Student: The target is an SRPBCC family protein from Bacteroidota.

Target sequence: MKTIKEKISKELDASPDKVWEVISAVGGVDKWFGSMIKSCKVENGKRFCQTADGIDLVEDILEVNHETKTFRFAIPKQDMLPVEDIVEIMVVRDADNGRATVDWSGSFKATEENGKIAKEAFKNLWTMGLEEMENYIQQNL

Starting antibody Fv: VH: QITLKESGPTLVKPTQTLTLTCTFSGFDFSTSFAIISWIRQPPGKALEWLALITFLDVTDNNPSLKSRLTVTKDTSKNQVVLTMTNMDPVDTATYYCARRRSARPIDYWGQGTLVTVSS VL: DIQMTQSPSSLSTSVGDRVTITCRASQGISNRLAWYQQKPGKAPKLLIYEASTLQSGVASRFSGSGSGTDFTFTISSLQPEDVATYFCQQSYLYQLTFGQGTKLEIK

In silico complex, binder last:
Amino acid sequence: MKTIKEKISKELDASPDKVWEVISAVGGVDKWFGSMIKSCKVENGKRFCQTADGIDLVEDILEVNHETKTFRFAIPKQDMLPVEDIVEIMVVRDADNGRATVDWSGSFKATEENGKIAKEAFKNLWTMGLEEMENYIQQNL
Amino acid sequence: QITLKESGPTLVKPTQTLTLTCTFSGFDFSTSFAIISWIRQPPGKALEWLALITFLDVTDNNPSLKSRLTVTKDTSKNQVVLTMTNMDPVDTATYYCARRRSARPIDYWGQGTLVTVSS
Amino acid sequence: DIQMTQSPSSLSTSVGDRVTITCRASQGISNRLAWYQQKPGKAPKLLIYEASTLQSGVASRFSGSGSGTDFTFTISSLQPEDVATYFCQQSYLYQLTFGQGTKLEIK
């Protein structure tokens, strides 16, 4: 029943423009995060994904800001984790040597007990996602 | 077809360490939102949750047994391992591994293995 | 943690009778309650989840209701194959807790 926040940052061996191209497409999550996302469709300001294990996700697209390279979305209700009111933010920043750093953060509501586990689950999921995004860019862009 | 199966010793002596292995198939633990839980049931008594491990390597143990329990995984073998130290006759129970997706109840149970602790 | 108190602890009744079992949580758990059937020497079988949703392949004589802290499980007409122990489980937390069970027998 508390609001909990978590964040990771990871430097990718890819340019900020290429990383932002992937994120700002909004769709295509099944292409870059294929181990976890089986299908992805964008319609009417929403992103509809199905996880590899058959969970349906409906994500509200809240912001795509090309000036700040900021993508924000919400998952009000879902069956992946025992949390509610997920809001996630991805920010692409310039790093050294023409590379990018991605900040992936989020907030959610959970009990104190569930929040401890869910925080680590989000961090690990986001880390996996950024590793796969990096690989996708290197192989396709 | 999702299956889980417990394996390990069925008889241990007091003070020994119990090691049980849960071998599963029919799902990819590394890419699902699954949680493997260890649960025991003393003869004629209620089920008691022992520990969990998520596909993302987050673990948690029953506070009453916390220092005695360790859960690890080997995804290359589709296995989760429970280690429980300093066994006592009161720990005699059927031990189950079970799967849930985190927001849902357990949907698949192993057949269970009876572990007897006696001298 | 969340304690689950189940009643009655045992019940003996006749084929065709209506069976009612209750479960109470020590705190609000919304609809995050499941009911299981366990036959001797067997692993538990999920019957009902989210308090009232019947698991696929489960007979329609089984039903559940309730939310918050008070939950009810019903067998509308007891069949001989329903002899088992029944228990509730909260799935509100990662850390699961179970009712102590109700042993159901036929007279």

Tutor: Every structure here, and every gain, loss or lack of change, is a computational estimate rather than a measurement.

Student: With each chain numbered sequentially, and H: and L: marking the binder's heavy and light chains, what do H:F33W and H:D57N do together?

Tutor: They are predicted to be beneficial, and both are carried forward. In CDR-H1, H:F33 lies against target M36, T51, I55, M80 and L125, with a backbone hydrogen bond to D53. Tryptophan keeps all this and reaches target L81, so its larger ring may fill this hydrophobic patch better. Position H:57 in CDR-H2 makes no steady contact either way, but neither substitution can be credited alone.

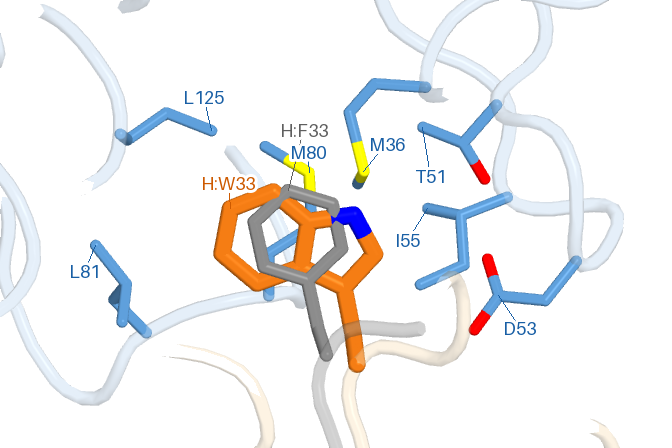
H:F33W, with the old side chain gray, the new one orange, and target M36, T51, D53, I55, M80, L81 and L125 blue. Here and below, any dashes link polar atoms that lie close in one sampled model; the description keeps to bonds found in a majority of the models.

Student: What about H:L56F in CDR-H2?

Tutor: It scores below the best design so far. Leucine touches A121 and L125 on a target helix and makes a backbone hydrogen bond to N124. Phenylalanine touches those residues but loses the bond, and H:V58 leaves target A121. The rigid ring may sit less well against the helix.

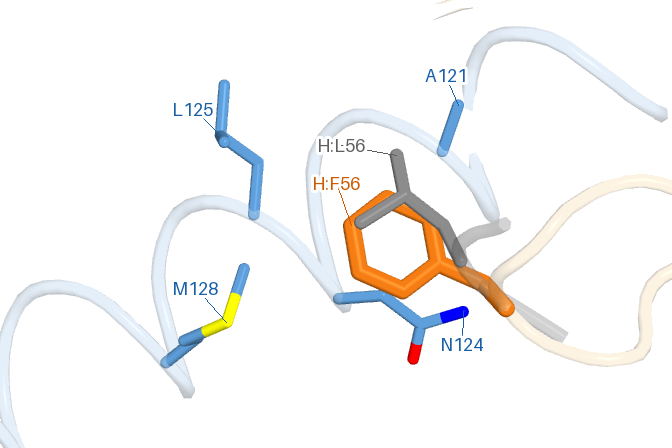
H:L56F beside target A121, N124, L125 and M128.

Student: And H:D28N in CDR-H1?

Tutor: It is expected to enhance affinity and is kept. Neither side chain steadily touches the target. Elsewhere, H:T31 gains contact with target S35, while some polar links disappear, including the salt bridge from H:R104 to target D79. These contacts don't explain the improvement.

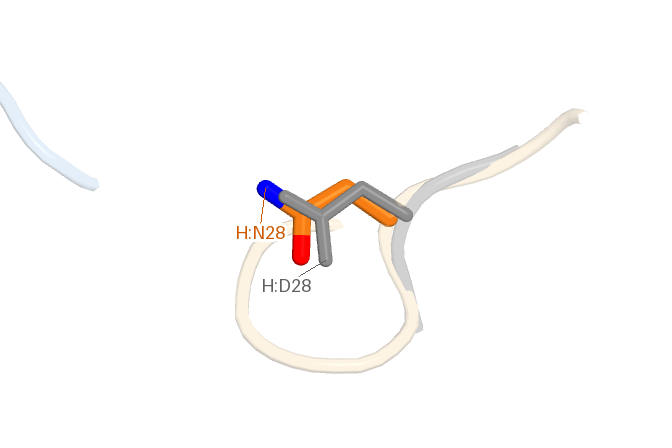
H:D28N, with no target residue close enough to draw.

Student: How does H:S32R fare together with H:S102N?

Tutor: That variant ranks far lower. In CDR-H1, arginine touches target D53 as serine does, forming no salt bridge. In CDR-H3, asparagine stays against target M80 but loses serine's hydrogen bond to its backbone. H:W33 also loses its bond to target D53 and its contact with I55. Larger side chains may crowd this region, though their effects can't be separated.

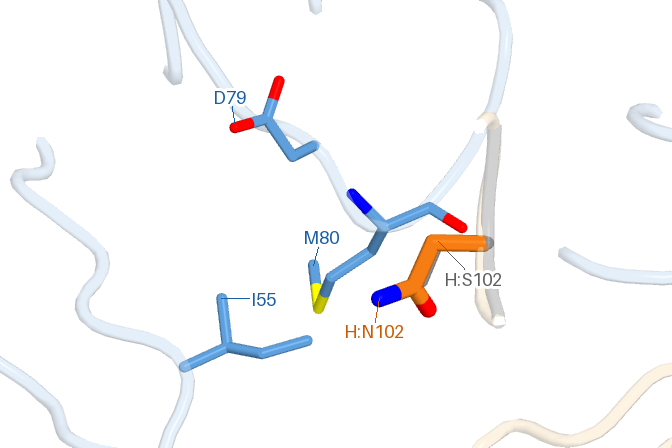
H:S102N near target I55, D79 and M80.

Student: What happens with H:L56H?

Tutor: It is predicted to be strongly deleterious. Histidine keeps the backbone bond to target N124 and reaches M128, but gives up A121 and L125. With phenylalanine also ranking lower, the inference is that this helical surface prefers an aliphatic side chain to a ring, especially a polar one.

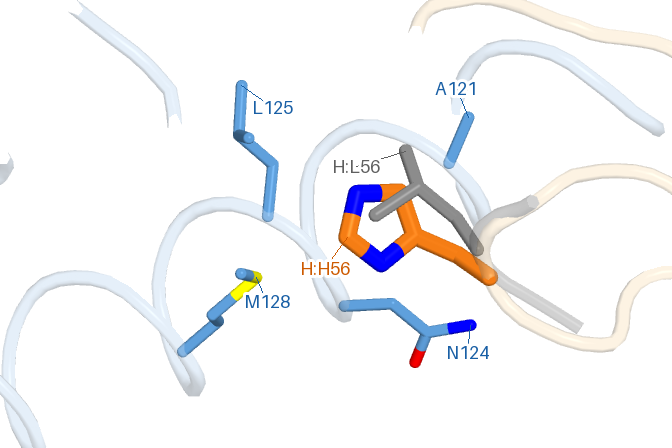
H:L56H beside target A121, N124, L125 and M128.

Student: And H:V58Y, in the same loop?

Tutor: It scores far below the best design so far. Valine rests on target I117, E120 and A121. The tyrosine variant can't be placed reliably, so there are no new contacts to interpret.

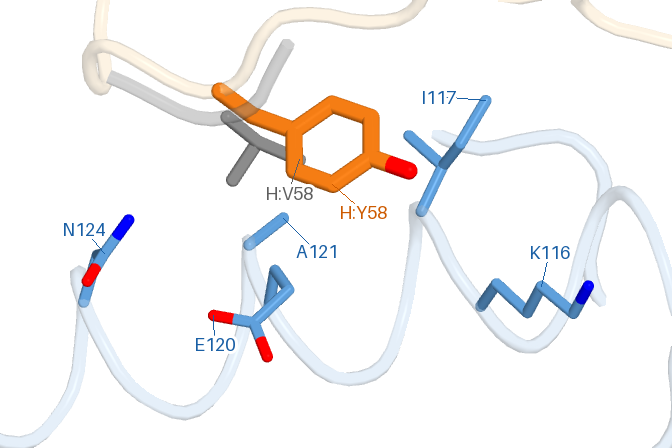
H:V58Y with target K116, I117, E120, A121 and N124.

Student: What does L:L96V do in CDR-L3?

Tutor: It is predicted to be neutral and isn't kept. Neither leucine nor valine consistently reaches the target, although nearby L:L93 picks up target E113.

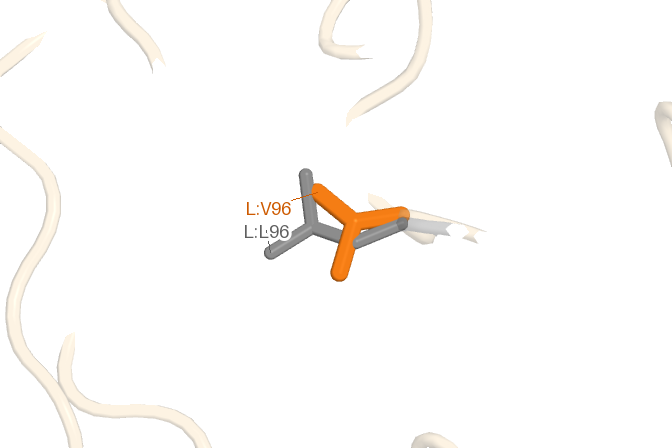
L:L96V, with no target residue near enough to show.

Student: How about H:S30V with H:S102H?

Tutor: The pair is expected to reduce affinity. H:S30 in CDR-H1 has no steady contact, and valine only grazes target M36. Histidine trades serine's bond to the target M80 backbone for one to D53, and adds contact with I55. Meanwhile H:S32 loses its contact with target D53, and H:W33 its bond there. Histidine may compete with CDR-H1 for that loop, but valine could contribute too.

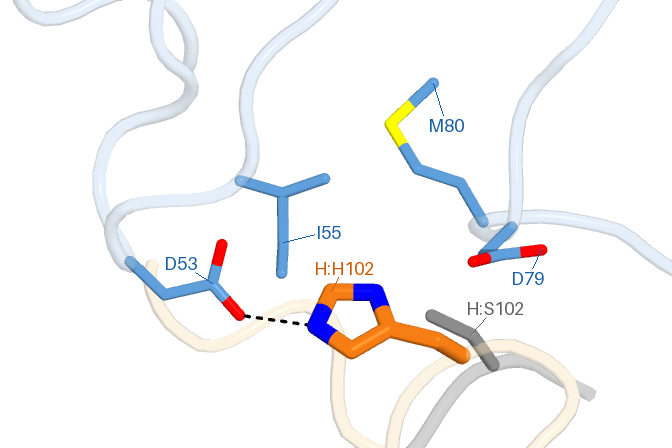
H:S102H among target D53, I55, D79 and M80.

Student: What is the effect of H:A103W in CDR-H3?

Tutor: It ranks higher and joins the best design so far. Alanine only brushes the target loop from D79 to P82, whereas tryptophan lies along P82, V83 and E84. Its broad ring plausibly covers surface that a methyl group can't reach. H:R101 also shifts its hydrogen bond from the backbone of target D53 to that of D79 and gains a salt bridge there, while H:S32 bonds to target D53.

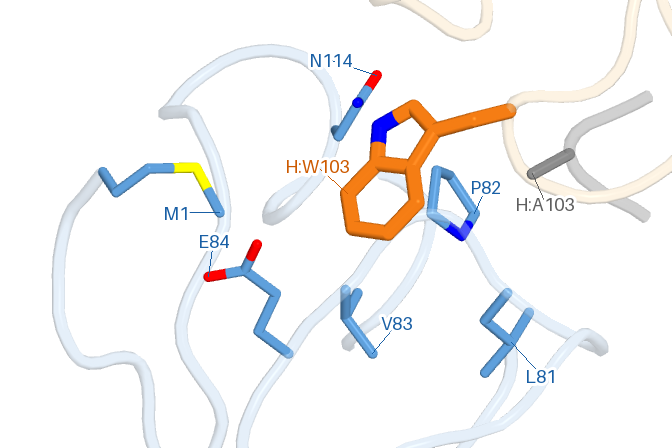
H:A103W with target M1, L81, P82, V83, E84 and N114.

Student: With that tryptophan in place, what does H:V58Y do?

Tutor: It is again predicted to be strongly deleterious. Tyrosine retains target I117 and E120 but loses A121. Its neighbours are affected too: H:L56 leaves target L125, and H:D60 leaves target I117. The ring is probably too bulky for CDR-H2 to sit snugly on the helix.

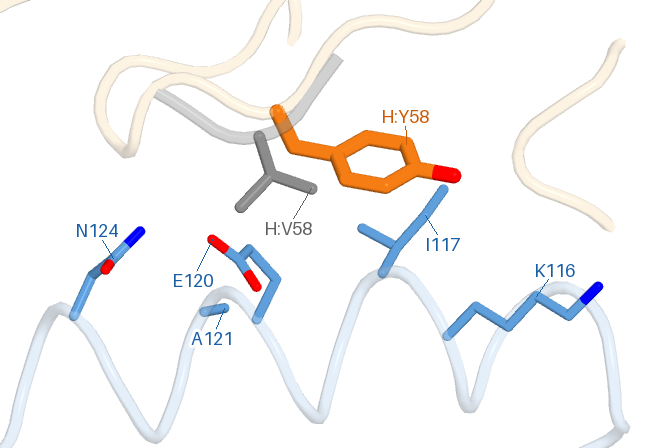
H:V58Y near target K116, I117, E120, A121 and N124.

Student: And H:S32K combined with H:W103V?

Tutor: Together they are expected to reduce affinity greatly. Lysine touches target D53 but lacks serine's hydrogen bond, and no salt bridge replaces it. Valine contacts target D79, L81 and P82, giving up V83 and E84. Both H:W33 and H:R101 lose target I55. The missing bond, the smaller covering surface or both could be responsible.

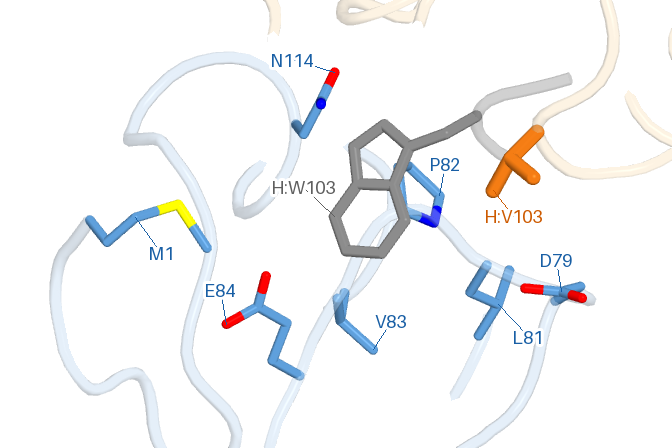
H:W103V with target residues including D79, L81, P82, V83 and E84.

Student: What about H:R104K in CDR-H3?

Tutor: It scores about level with the best design so far, so arginine stays. Lysine still touches target D79, but the salt bridges to it from this position and from H:R101 both vanish. That suggests these particular bridges aren't essential, at least while a positive charge remains nearby.

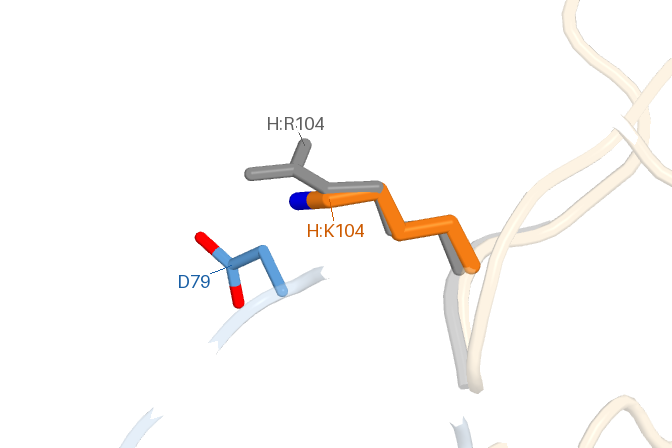
H:R104K beside target D79.

Student: How does L:Y92R in CDR-L3 compare?

Tutor: It is predicted to be neutral and isn't adopted. Arginine loses tyrosine's contact with target T111 but preserves the backbone hydrogen bond to N114, so the ring itself seems to add little.

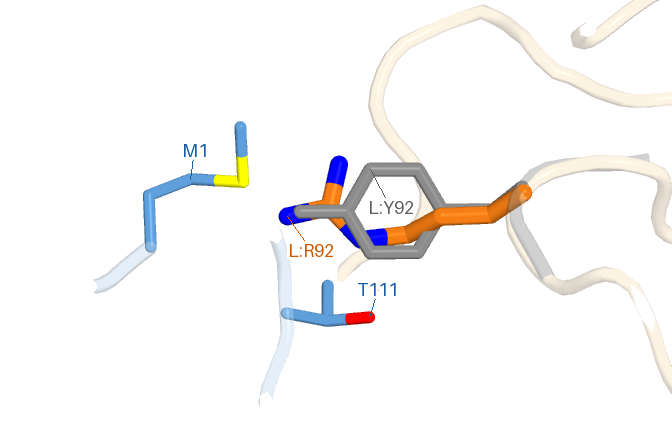
L:Y92R near target M1 and T111.

Student: And H:L52D with H:R104S?

Tutor: That variant ranks lower. H:L52 in CDR-H2 touches target I117, and H:R104 pairs with target D79, but neither replacement holds a steady contact. H:R101 also loses its bonds to target D79. Aspartate is a poor partner for isoleucine, and serine is short and uncharged, so either substitution might account for the drop.

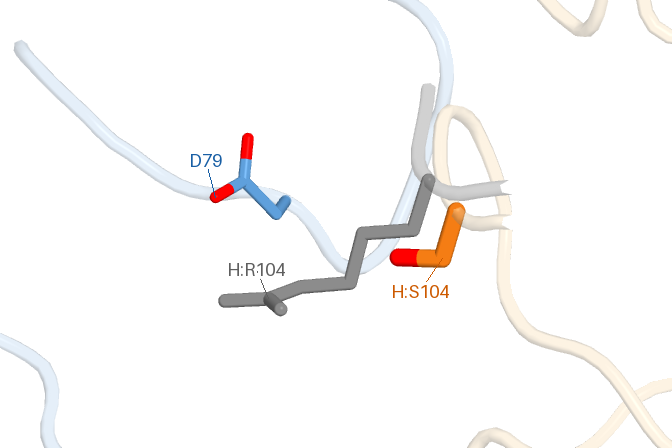
H:R104S beside target D79.

Student: Which design is best overall?

Tutor: The one carrying H:D28N, H:F33W, H:D57N and H:A103W. It scores far above the start, and its interface is predicted with confidence.

Final sequence: VH: QITLKESGPTLVKPTQTLTLTCTFSGFNFSTSWAIISWIRQPPGKALEWLALITFLNVTDNNPSLKSRLTVTKDTSKNQVVLTMTNMDPVDTATYYCARRRSWRPIDYWGQGTLVTVSS VL: DIQMTQSPSSLSTSVGDRVTITCRASQGISNRLAWYQQKPGKAPKLLIYEASTLQSGVASRFSGSGSGTDFTFTISSLQPEDVATYFCQQSYLYQLTFGQGTKLEIK

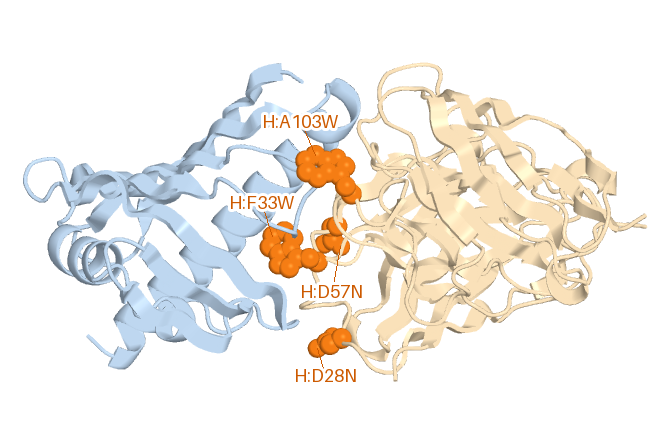
The final complex, with the target pale blue, the binder pale orange and side chains that differ from the start as orange spheres.

Student: So what does this target want from a binder?

Tutor: The predictions favor broad aromatic side chains at two sites: H:W33 in the hydrophobic patch of target M36, I55, M80, L81 and L125, and H:W103 along target P82 to E84. The evidence is clearer for H:W103, which is introduced alone. Against the target helix from I117 to L125, they favor aliphatic H:L56 and H:V58, probably supported by H:L52.

Small hydrogen-bonding serines at H:32 and H:102 appear to suit the target loops at D53 and L81, although both change only in paired substitutions. H:R101 and a positive residue at H:104 complement target D79. CDR-L3 adds backbone bonds to target N114, and away from the contacts, asparagine is preferred to aspartate at H:28.

The predictions argue against rings at H:56 or H:58, larger replacements for those serines, and stripping the contacts of H:52 and H:104 together. Extra bulk appears to help where it reaches more target surface without dislodging its neighbours.